Researcher: A tryptophan in a loop marks this site on the target, a DUF2007 domain-containing protein from Pseudomonadota.

Its sequence: MKRIYSEPNPIFIYQIKELLEEKGIASIIKNEHLSGGVGELPPTEVWPELWVVDKDDIAPAKRVVDEFMLSIKANPQTWKCIGCGEEIEGQFNICWSCGQESTSK

The starting design, an 88-residue minibinder: NNSELAIEARLRRRARFLKLKAKELRREAREEGSSKKVLKLINYLINQLERLRFKIDEGRFEEVKEELKEAALAIMVLANMRKKAAQQ

In silico complex, binder last:
């Protein structure tokens, strides 16, 4: 087995694991804890880790990780609220600051 | 000072908005019968968003800004994960 990814946010690791499963790549998550601990992030050595079981799958699994990270970071489609000027993430149609709806058609 | 109060107020509004969106996602996931794993991940996000209040109280504004950006991405990821579960 080989560790290919480590991330404190389990949401991203679980999504990547599902993408790997869709491609038939066996993987496991280590240090899986949905920590509700008092206010602190764990040290990096206890972060959730994604491990690929078969060494022949390491290269394709790393590509899945890279593509996922690019897809979530590469498209910050945002819109500017006409009511208050805040920049709003494109997946939301309402301004988090003043409640103005997106005017995009 | 007024600048810090304005920053604090903006961070609290954004955190509240994202928490409401995460709760909305949880309601939809429950209605669709999404997996226990998906529901646990949504609850994790809601809990992390609730904790931002304490970091804001402590003046940790740059950490909160980064966590809010990550939370907005996590909502998108969970929404996609929910859709796939519903298609199963």
């Amino acid at each position: 087995m080989k560790r290919i990814y480590s991330e404190p946010n389990p949401i991203f690791i679980y999504q990547i694991k599902e993408l790997l499963e869709e491609k038939g790549i066996a993987s496991i998550i280590k240090n899986e804890h949905l920590s509700g601990g008092v206010g602190e992030l764990p040290p990096t050595e206890v972060w959730p880790e994604l491990w690929v079981v078969d060494k022949d799958d390491i290269a394709p699994a790393k590509r899945v990780v890279d593509e996922f990270m690019l897809s979530i970071k590469a498209n910050p489609q945002t819109w500017k609220c006409i009511g208050c000027g805040e920049e709003i993430e494109g997946q939301f149609n309402i301004c988090w600051s003043c409640g103005q709806e997106s005017t995009s058609k | 000072n007024n600048s810090e109060l304005a920053i604090e107020a903006r961070l609290r509004r954004r955190a509240r908005f994202l928490k409401l969106k995460a709760k909305e996602l949880r309601r939809e996931a429950r209605e669709e019968g999404s997996s226990k794993k998906v529901l646990k991940l949504i609850n994790y996000l809601i809990n992390q968003l609730e904790r931002l209040r304490f970091k804001i109280d402590e003046g940790r504004f740059e950490e909160v800004k980064e966590e809010l950006k990550e939370a907005a991405l996590a909502i998108m990821v969970l929404a996609n994960m929910r859709k796939k579960a519903a298609q199963q």

How do they meet?

Modeller: All structures and binding effects here are computed, not measured. The binder's first helix lies against target F92, I94 and that tryptophan, W96. Its second and third helices cover a largely hydrophobic patch around target P10, I11, F12 and Y14. Each step mutates the binder's best design so far, the template.

Researcher: Do R13M, K21R, Y44D and L45W give better affinity than the start?

Modeller: No, far poorer predicted affinity. The variant has no reliable placement, so only its old contacts are known. Binder R13 hydrogen-bonds to target S97, which methionine's side chain cannot readily do, and aspartate replaces the ring covering target P10. Either might contribute.

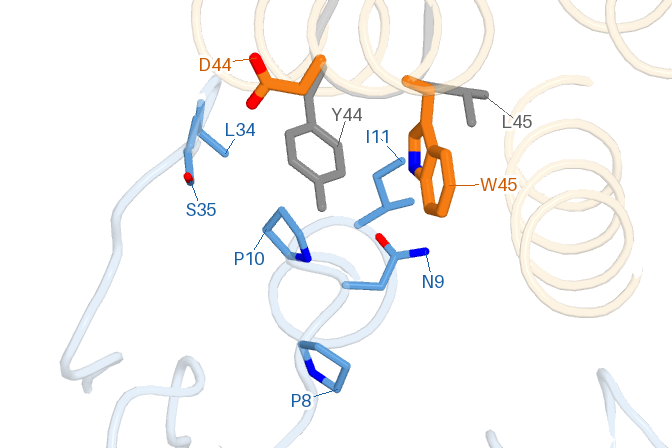
Y44D and L45W overlaid on the template's pose near target P10, I11 and L34, with old side chains gray, new ones orange and target residues blue. Throughout, dashed lines are the polar contacts of just the one model drawn; the text follows the consensus of the predictions, so the two can differ.

Researcher: True or false: R10M, Y44S, A74I and M76L weaken binding.

Modeller: True, it is predicted to be far weaker, again without a dependable pose. Methionine cannot keep binder R10's salt bridge to target E86, serine offers target P10 little surface, and isoleucine may crowd target I11 and F12.

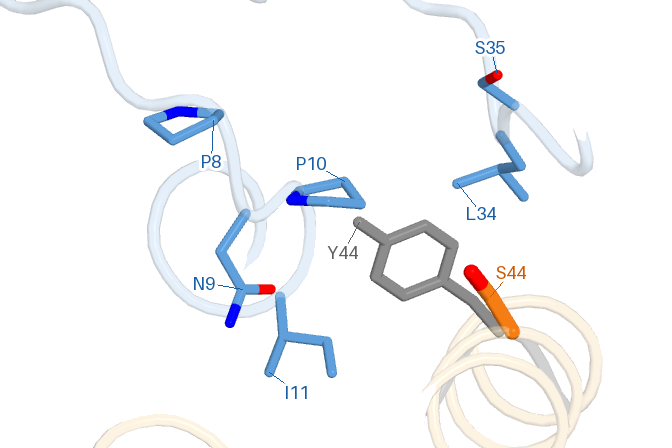
Y44S overlaid on the template's pose near target P10, I11 and L34.

Researcher: Do A72T, L73K, A74I and M81F weaken or strengthen binding?

Modeller: They greatly weaken predicted binding, and the arrangement is uncertain. Lysine brings charge where binder L73 meets hydrophobic target F12 and I72. Phenylalanine is more rigid than the methionine lying against target Y14 and Q15. Their effects cannot be separated.

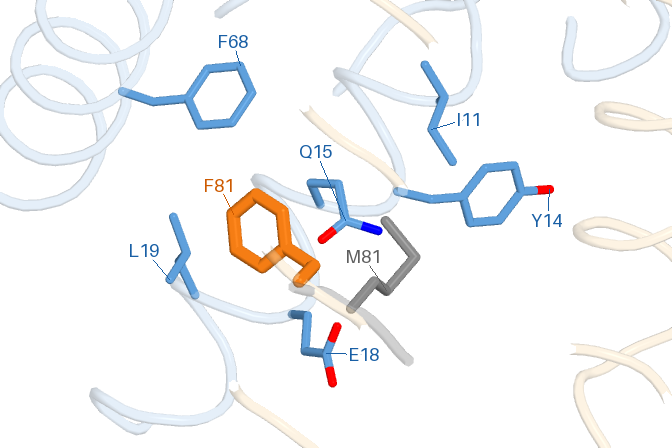
M81F beside target Y14, Q15 and E18.

Researcher: How do R51F and V77N affect the thermodynamic favourability of binding?

Modeller: It drops sharply in the prediction, leaving no trustworthy pose. Binder R51 only grazes a glycine-rich target loop, whereas V77 nestles among target I11, F12, Q15 and F68. Burying a polar amide there is the likelier cost.

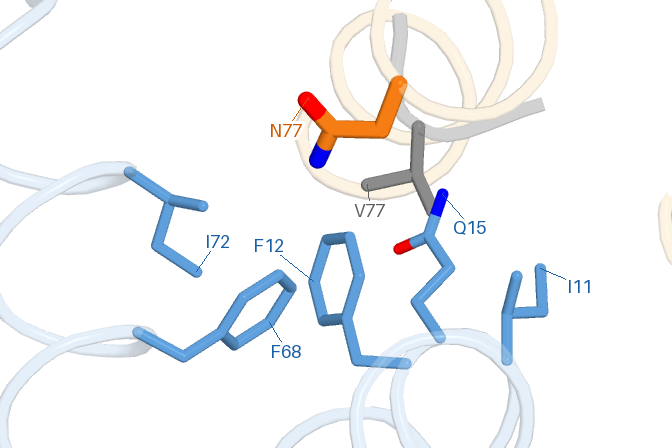
V77N among target I11, F12, Q15 and F68.

Researcher: Do R13Y, E70R, A74L and V77T improve affinity?

Modeller: No, predicted affinity is far poorer, and the placement is unresolved. E70R removes a negative charge near target E7, but any benefit could be masked by added bulk at binder 74, a hydroxyl at 77 or the loss of R13.

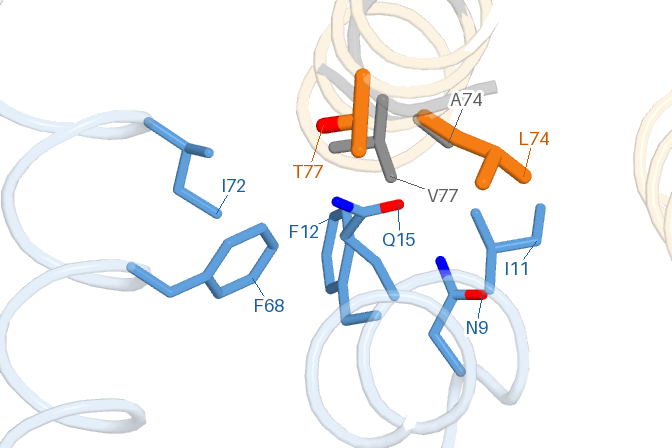
V77T and A74L overlaid on the template's pose near target I11, F12 and F68.

Researcher: True or false: K37T and A74S make a weaker binder.

Modeller: False, it is predicted to be stronger, and both mutations enter the template. Threonine keeps lysine's contact with target Y14. Serine gives up alanine's contact with target F12, stays against I11 and hydrogen-bonds to N9, as binder E70 now does too. A small polar group seems to suit this edge of the patch, though neither mutation is tested alone.

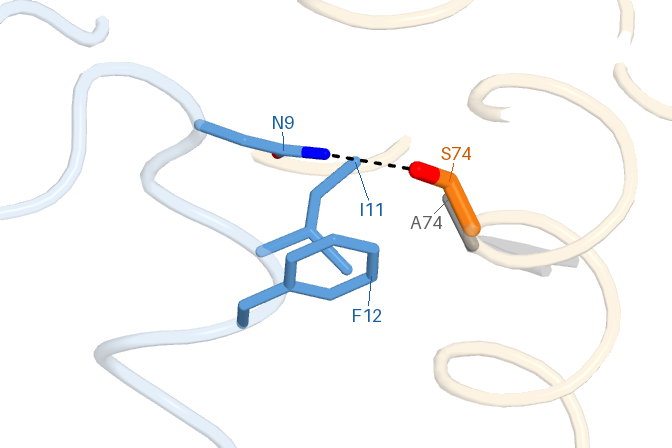
A74S beside target N9, I11 and F12.

Researcher: Do T37V, K40F, S74K and V77M weaken or strengthen binding?

Modeller: They weaken it in the prediction. Binder V37 and F40 touch more of the target, but both S74 and E70 lose their hydrogen bonds to target N9. Methionine at 77 also misses target I11. Those losses may outweigh the added hydrophobic contact.

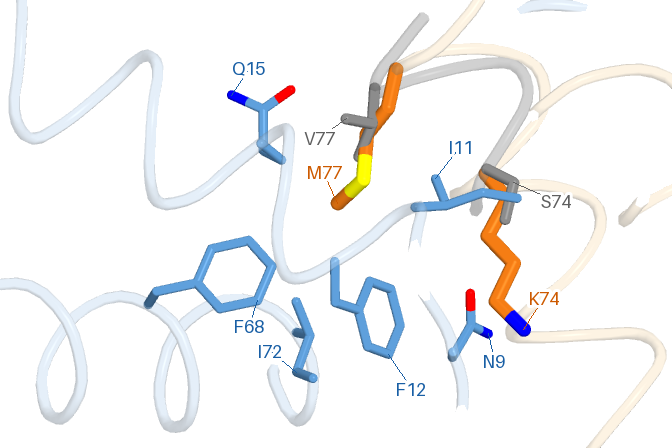
V77M and S74K near target N9, I11 and F12.

Researcher: What do L18F, Y44W, R51G and M76R do to the favourability of binding?

Modeller: Predicted favourability rises, and all are carried forward. Where tyrosine rests on target P10, the broader tryptophan also covers N9, I11 and L34. Binder F18 adds target E89 to its F92 contact, R76 hydrogen-bonds to the backbone of target I72, and G51 remains peripheral. The larger rings plausibly help by burying more surface.

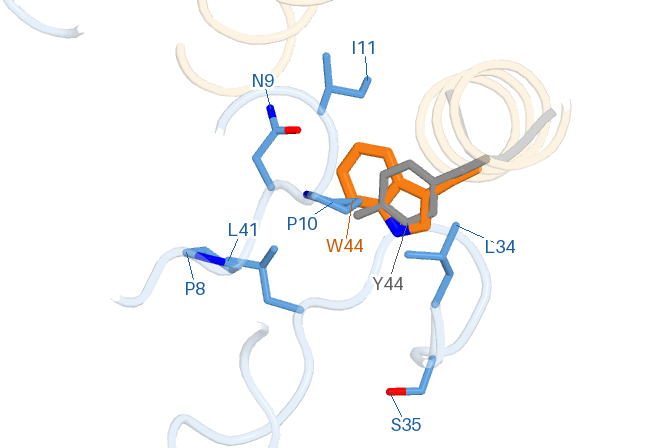
Y44W beside target N9, P10, I11 and L34.

Researcher: Do E8A and R82V give better affinity than the template?

Modeller: No, predicted affinity is about equal, so the template stays. Neither position holds a lasting contact before or after, which probably explains it. Binder L73 loses touch with target I72 without evident cost.

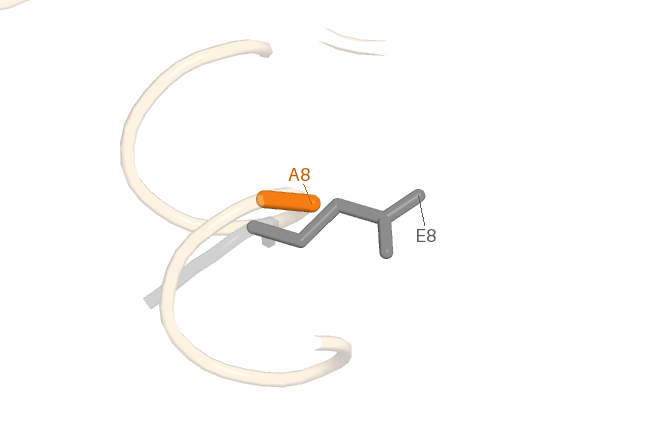
E8A, with no target residue close enough to be drawn.

Researcher: True or false: R10V and L41N weaken binding.

Modeller: True, predicted binding is weaker. Valine reaches target W96 but forfeits the salt bridge to E86. Binder L41 spans target P10, I11, Y14 and L34, while asparagine keeps only P10. Its polar amide is probably a poor match for that surface.

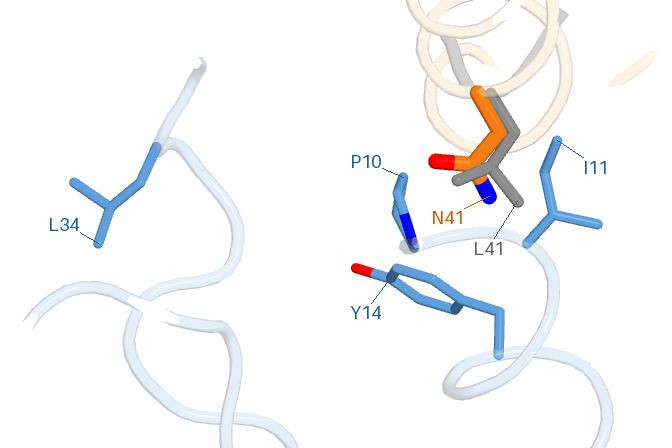
L41N facing target P10, I11, Y14 and L34.

Researcher: Do L41M and V77A weaken or strengthen binding?

Modeller: They are predicted to weaken it. Methionine retains most of leucine's contacts but loses target L34. Alanine keeps only target Q15, leaving I11, F12 and F68. Both are nonpolar, which suggests that shape and size matter too.

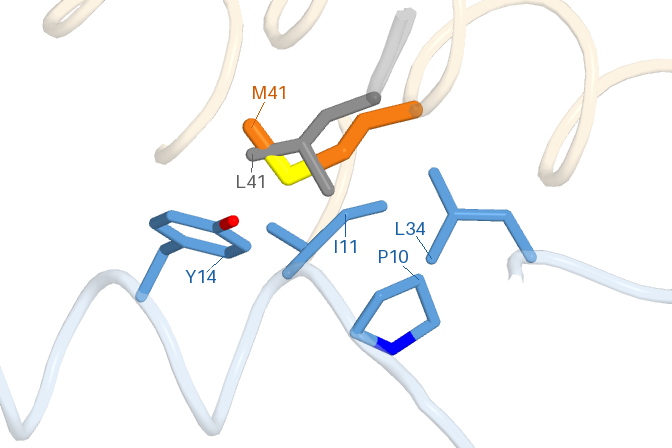
L41M facing target P10, I11, Y14 and L34.

Researcher: How is favourability affected by K21Q, K40G, L73I and V77I?

Modeller: It goes up in the prediction, making this the template. Binder Q21 still meets target F92, G40 largely releases target L34, and both isoleucines keep their predecessors' partners. Binder K84 gains a salt bridge to target E18, while E70 loses its bond to N9. Isoleucine's extra carbon may fill the pocket at 77 better than valine, but the contacts don't settle the cause.

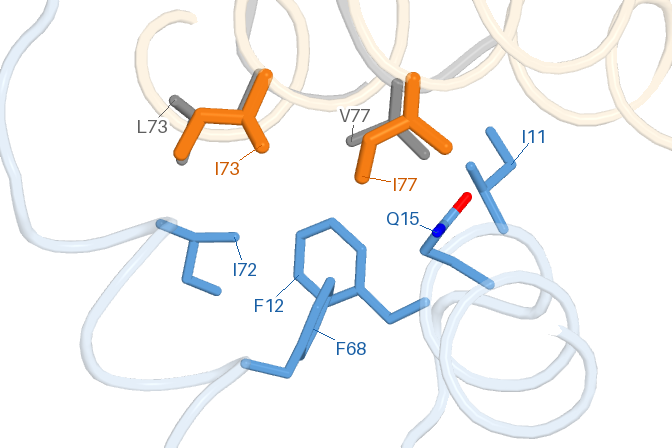
V77I and L73I against target I11, F12, F68 and I72.

Researcher: Do A72I, R76E, I77L and L78F improve affinity?

Modeller: No, predicted affinity is poorer. Binder residue 72 trades its backbone hydrogen bond to target Q91 for contact with F92 and W96. Binder L77 keeps the same partners, E76 has none, and F78 only brushes target I11. The binder shifts, separating its R14 from target E89 and W96, and its F17 from F92. Bulk at 72 may be displacing the first helix.

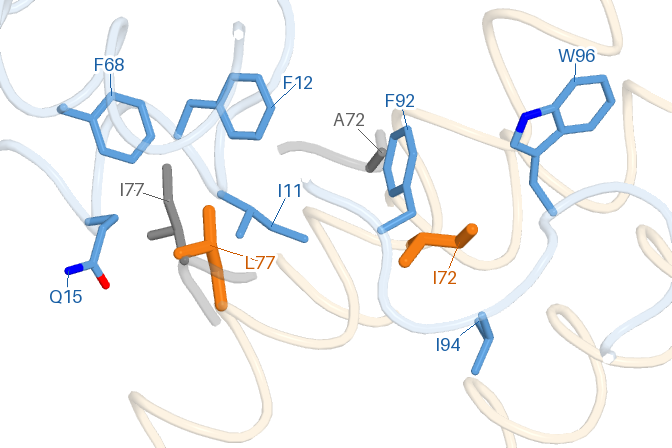
I77L and A72I with target F12, F68, F92 and W96.

Researcher: True or false: W44M and I73L make a weaker binder.

Modeller: True, according to the prediction. Methionine still touches target P10, I11 and L34, but loses N9 and lacks tryptophan's flat face. Leucine at 73 keeps target F12 and I72, so the contacts point toward the missing ring without proving it responsible.

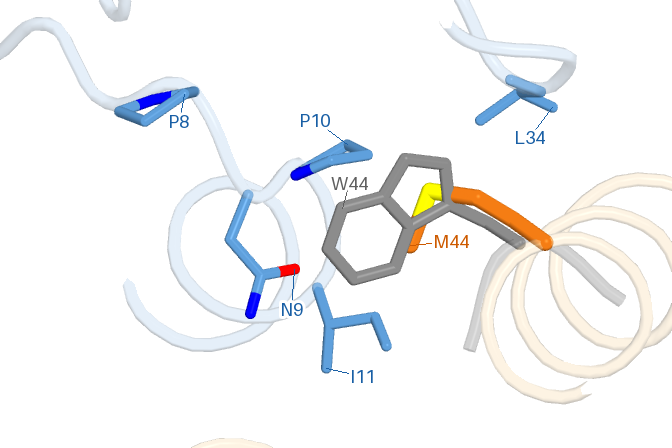
W44M beside target N9, P10, I11 and L34.

Researcher: Do F17M, E70Q, I73A and L78A weaken or strengthen binding?

Modeller: Predicted binding weakens. Binder M17 still meets target F92 and W96, and A73 still meets F12 and I72, but probably less snugly. Binder A78 scarcely reaches target I11, and A72 loses its bond to Q91. Removing the like charge near target E7 does not rescue the combination.

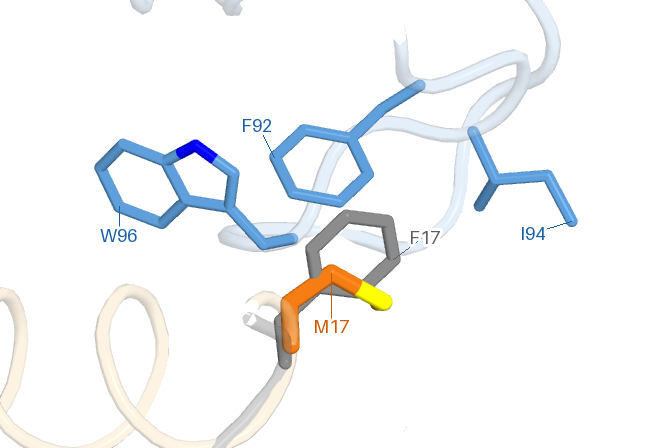
F17M beside target F92, I94 and W96.

Researcher: How does favourability respond to R14Y, W44I, K55Q and S74I?

Modeller: It falls steeply in the prediction. Tyrosine touches target F92, I94 and W96 but sacrifices the salt bridge to E89. Binder I44 loses target N9 and I11, Q55 loses the hydrogen bond to target G39's backbone, and I74 loses the one to N9. The pose moves, also parting binder R10 from target E86. Shedding so many polar anchors may explain the drop.

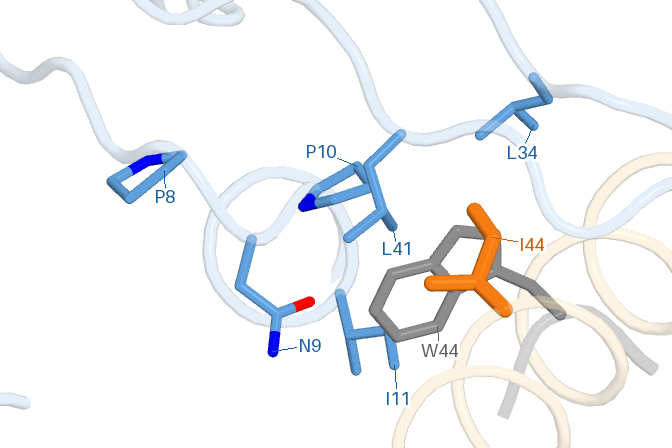
W44I near target P10, I11 and L34.

Researcher: Which design comes out best?

Modeller: The template from step 12, carrying L18F, K21Q, K37T, K40G, Y44W, R51G, L73I, A74S, M76R and V77I. Its interface is confidently modelled, and it is predicted to bind far better than the start.

Its sequence: NNSELAIEARLRRRARFFKLQAKELRREAREEGSSKTVLGLINWLINQLEGLRFKIDEGRFEEVKEELKEAAISIRILANMRKKAAQQ

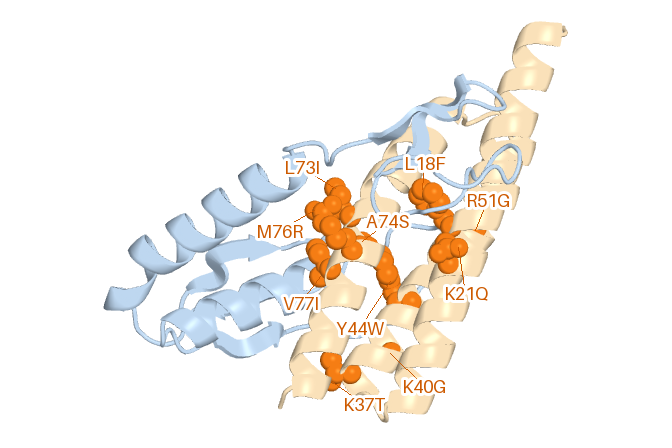
The final complex, with the target pale blue, the binder pale orange and side chains that differ from the start as orange spheres.

Researcher: What does this target want from a binder?

Modeller: With the caution that every step combines mutations, the predictions favour well-fitted hydrophobic side chains bordered by polar anchors. On the binder, that means leucine at 41 and tryptophan at 44 over target P10, I11 and L34, and isoleucines at 73 and 77 against target F12 and its neighbours. Phenylalanines at binder 17 and 18 cover target F92, with F17 also meeting W96.

Around these, they favour binder R10, R14 and K84 opposite target glutamates, and binder R13, K55 and S74 hydrogen-bonding to target S97, G39's backbone and N9. They disfavour bulk at binder 72 and 74, polar groups at 41 and 77, shrinking 44 or 77, and trading salt bridges for extra hydrophobic contact.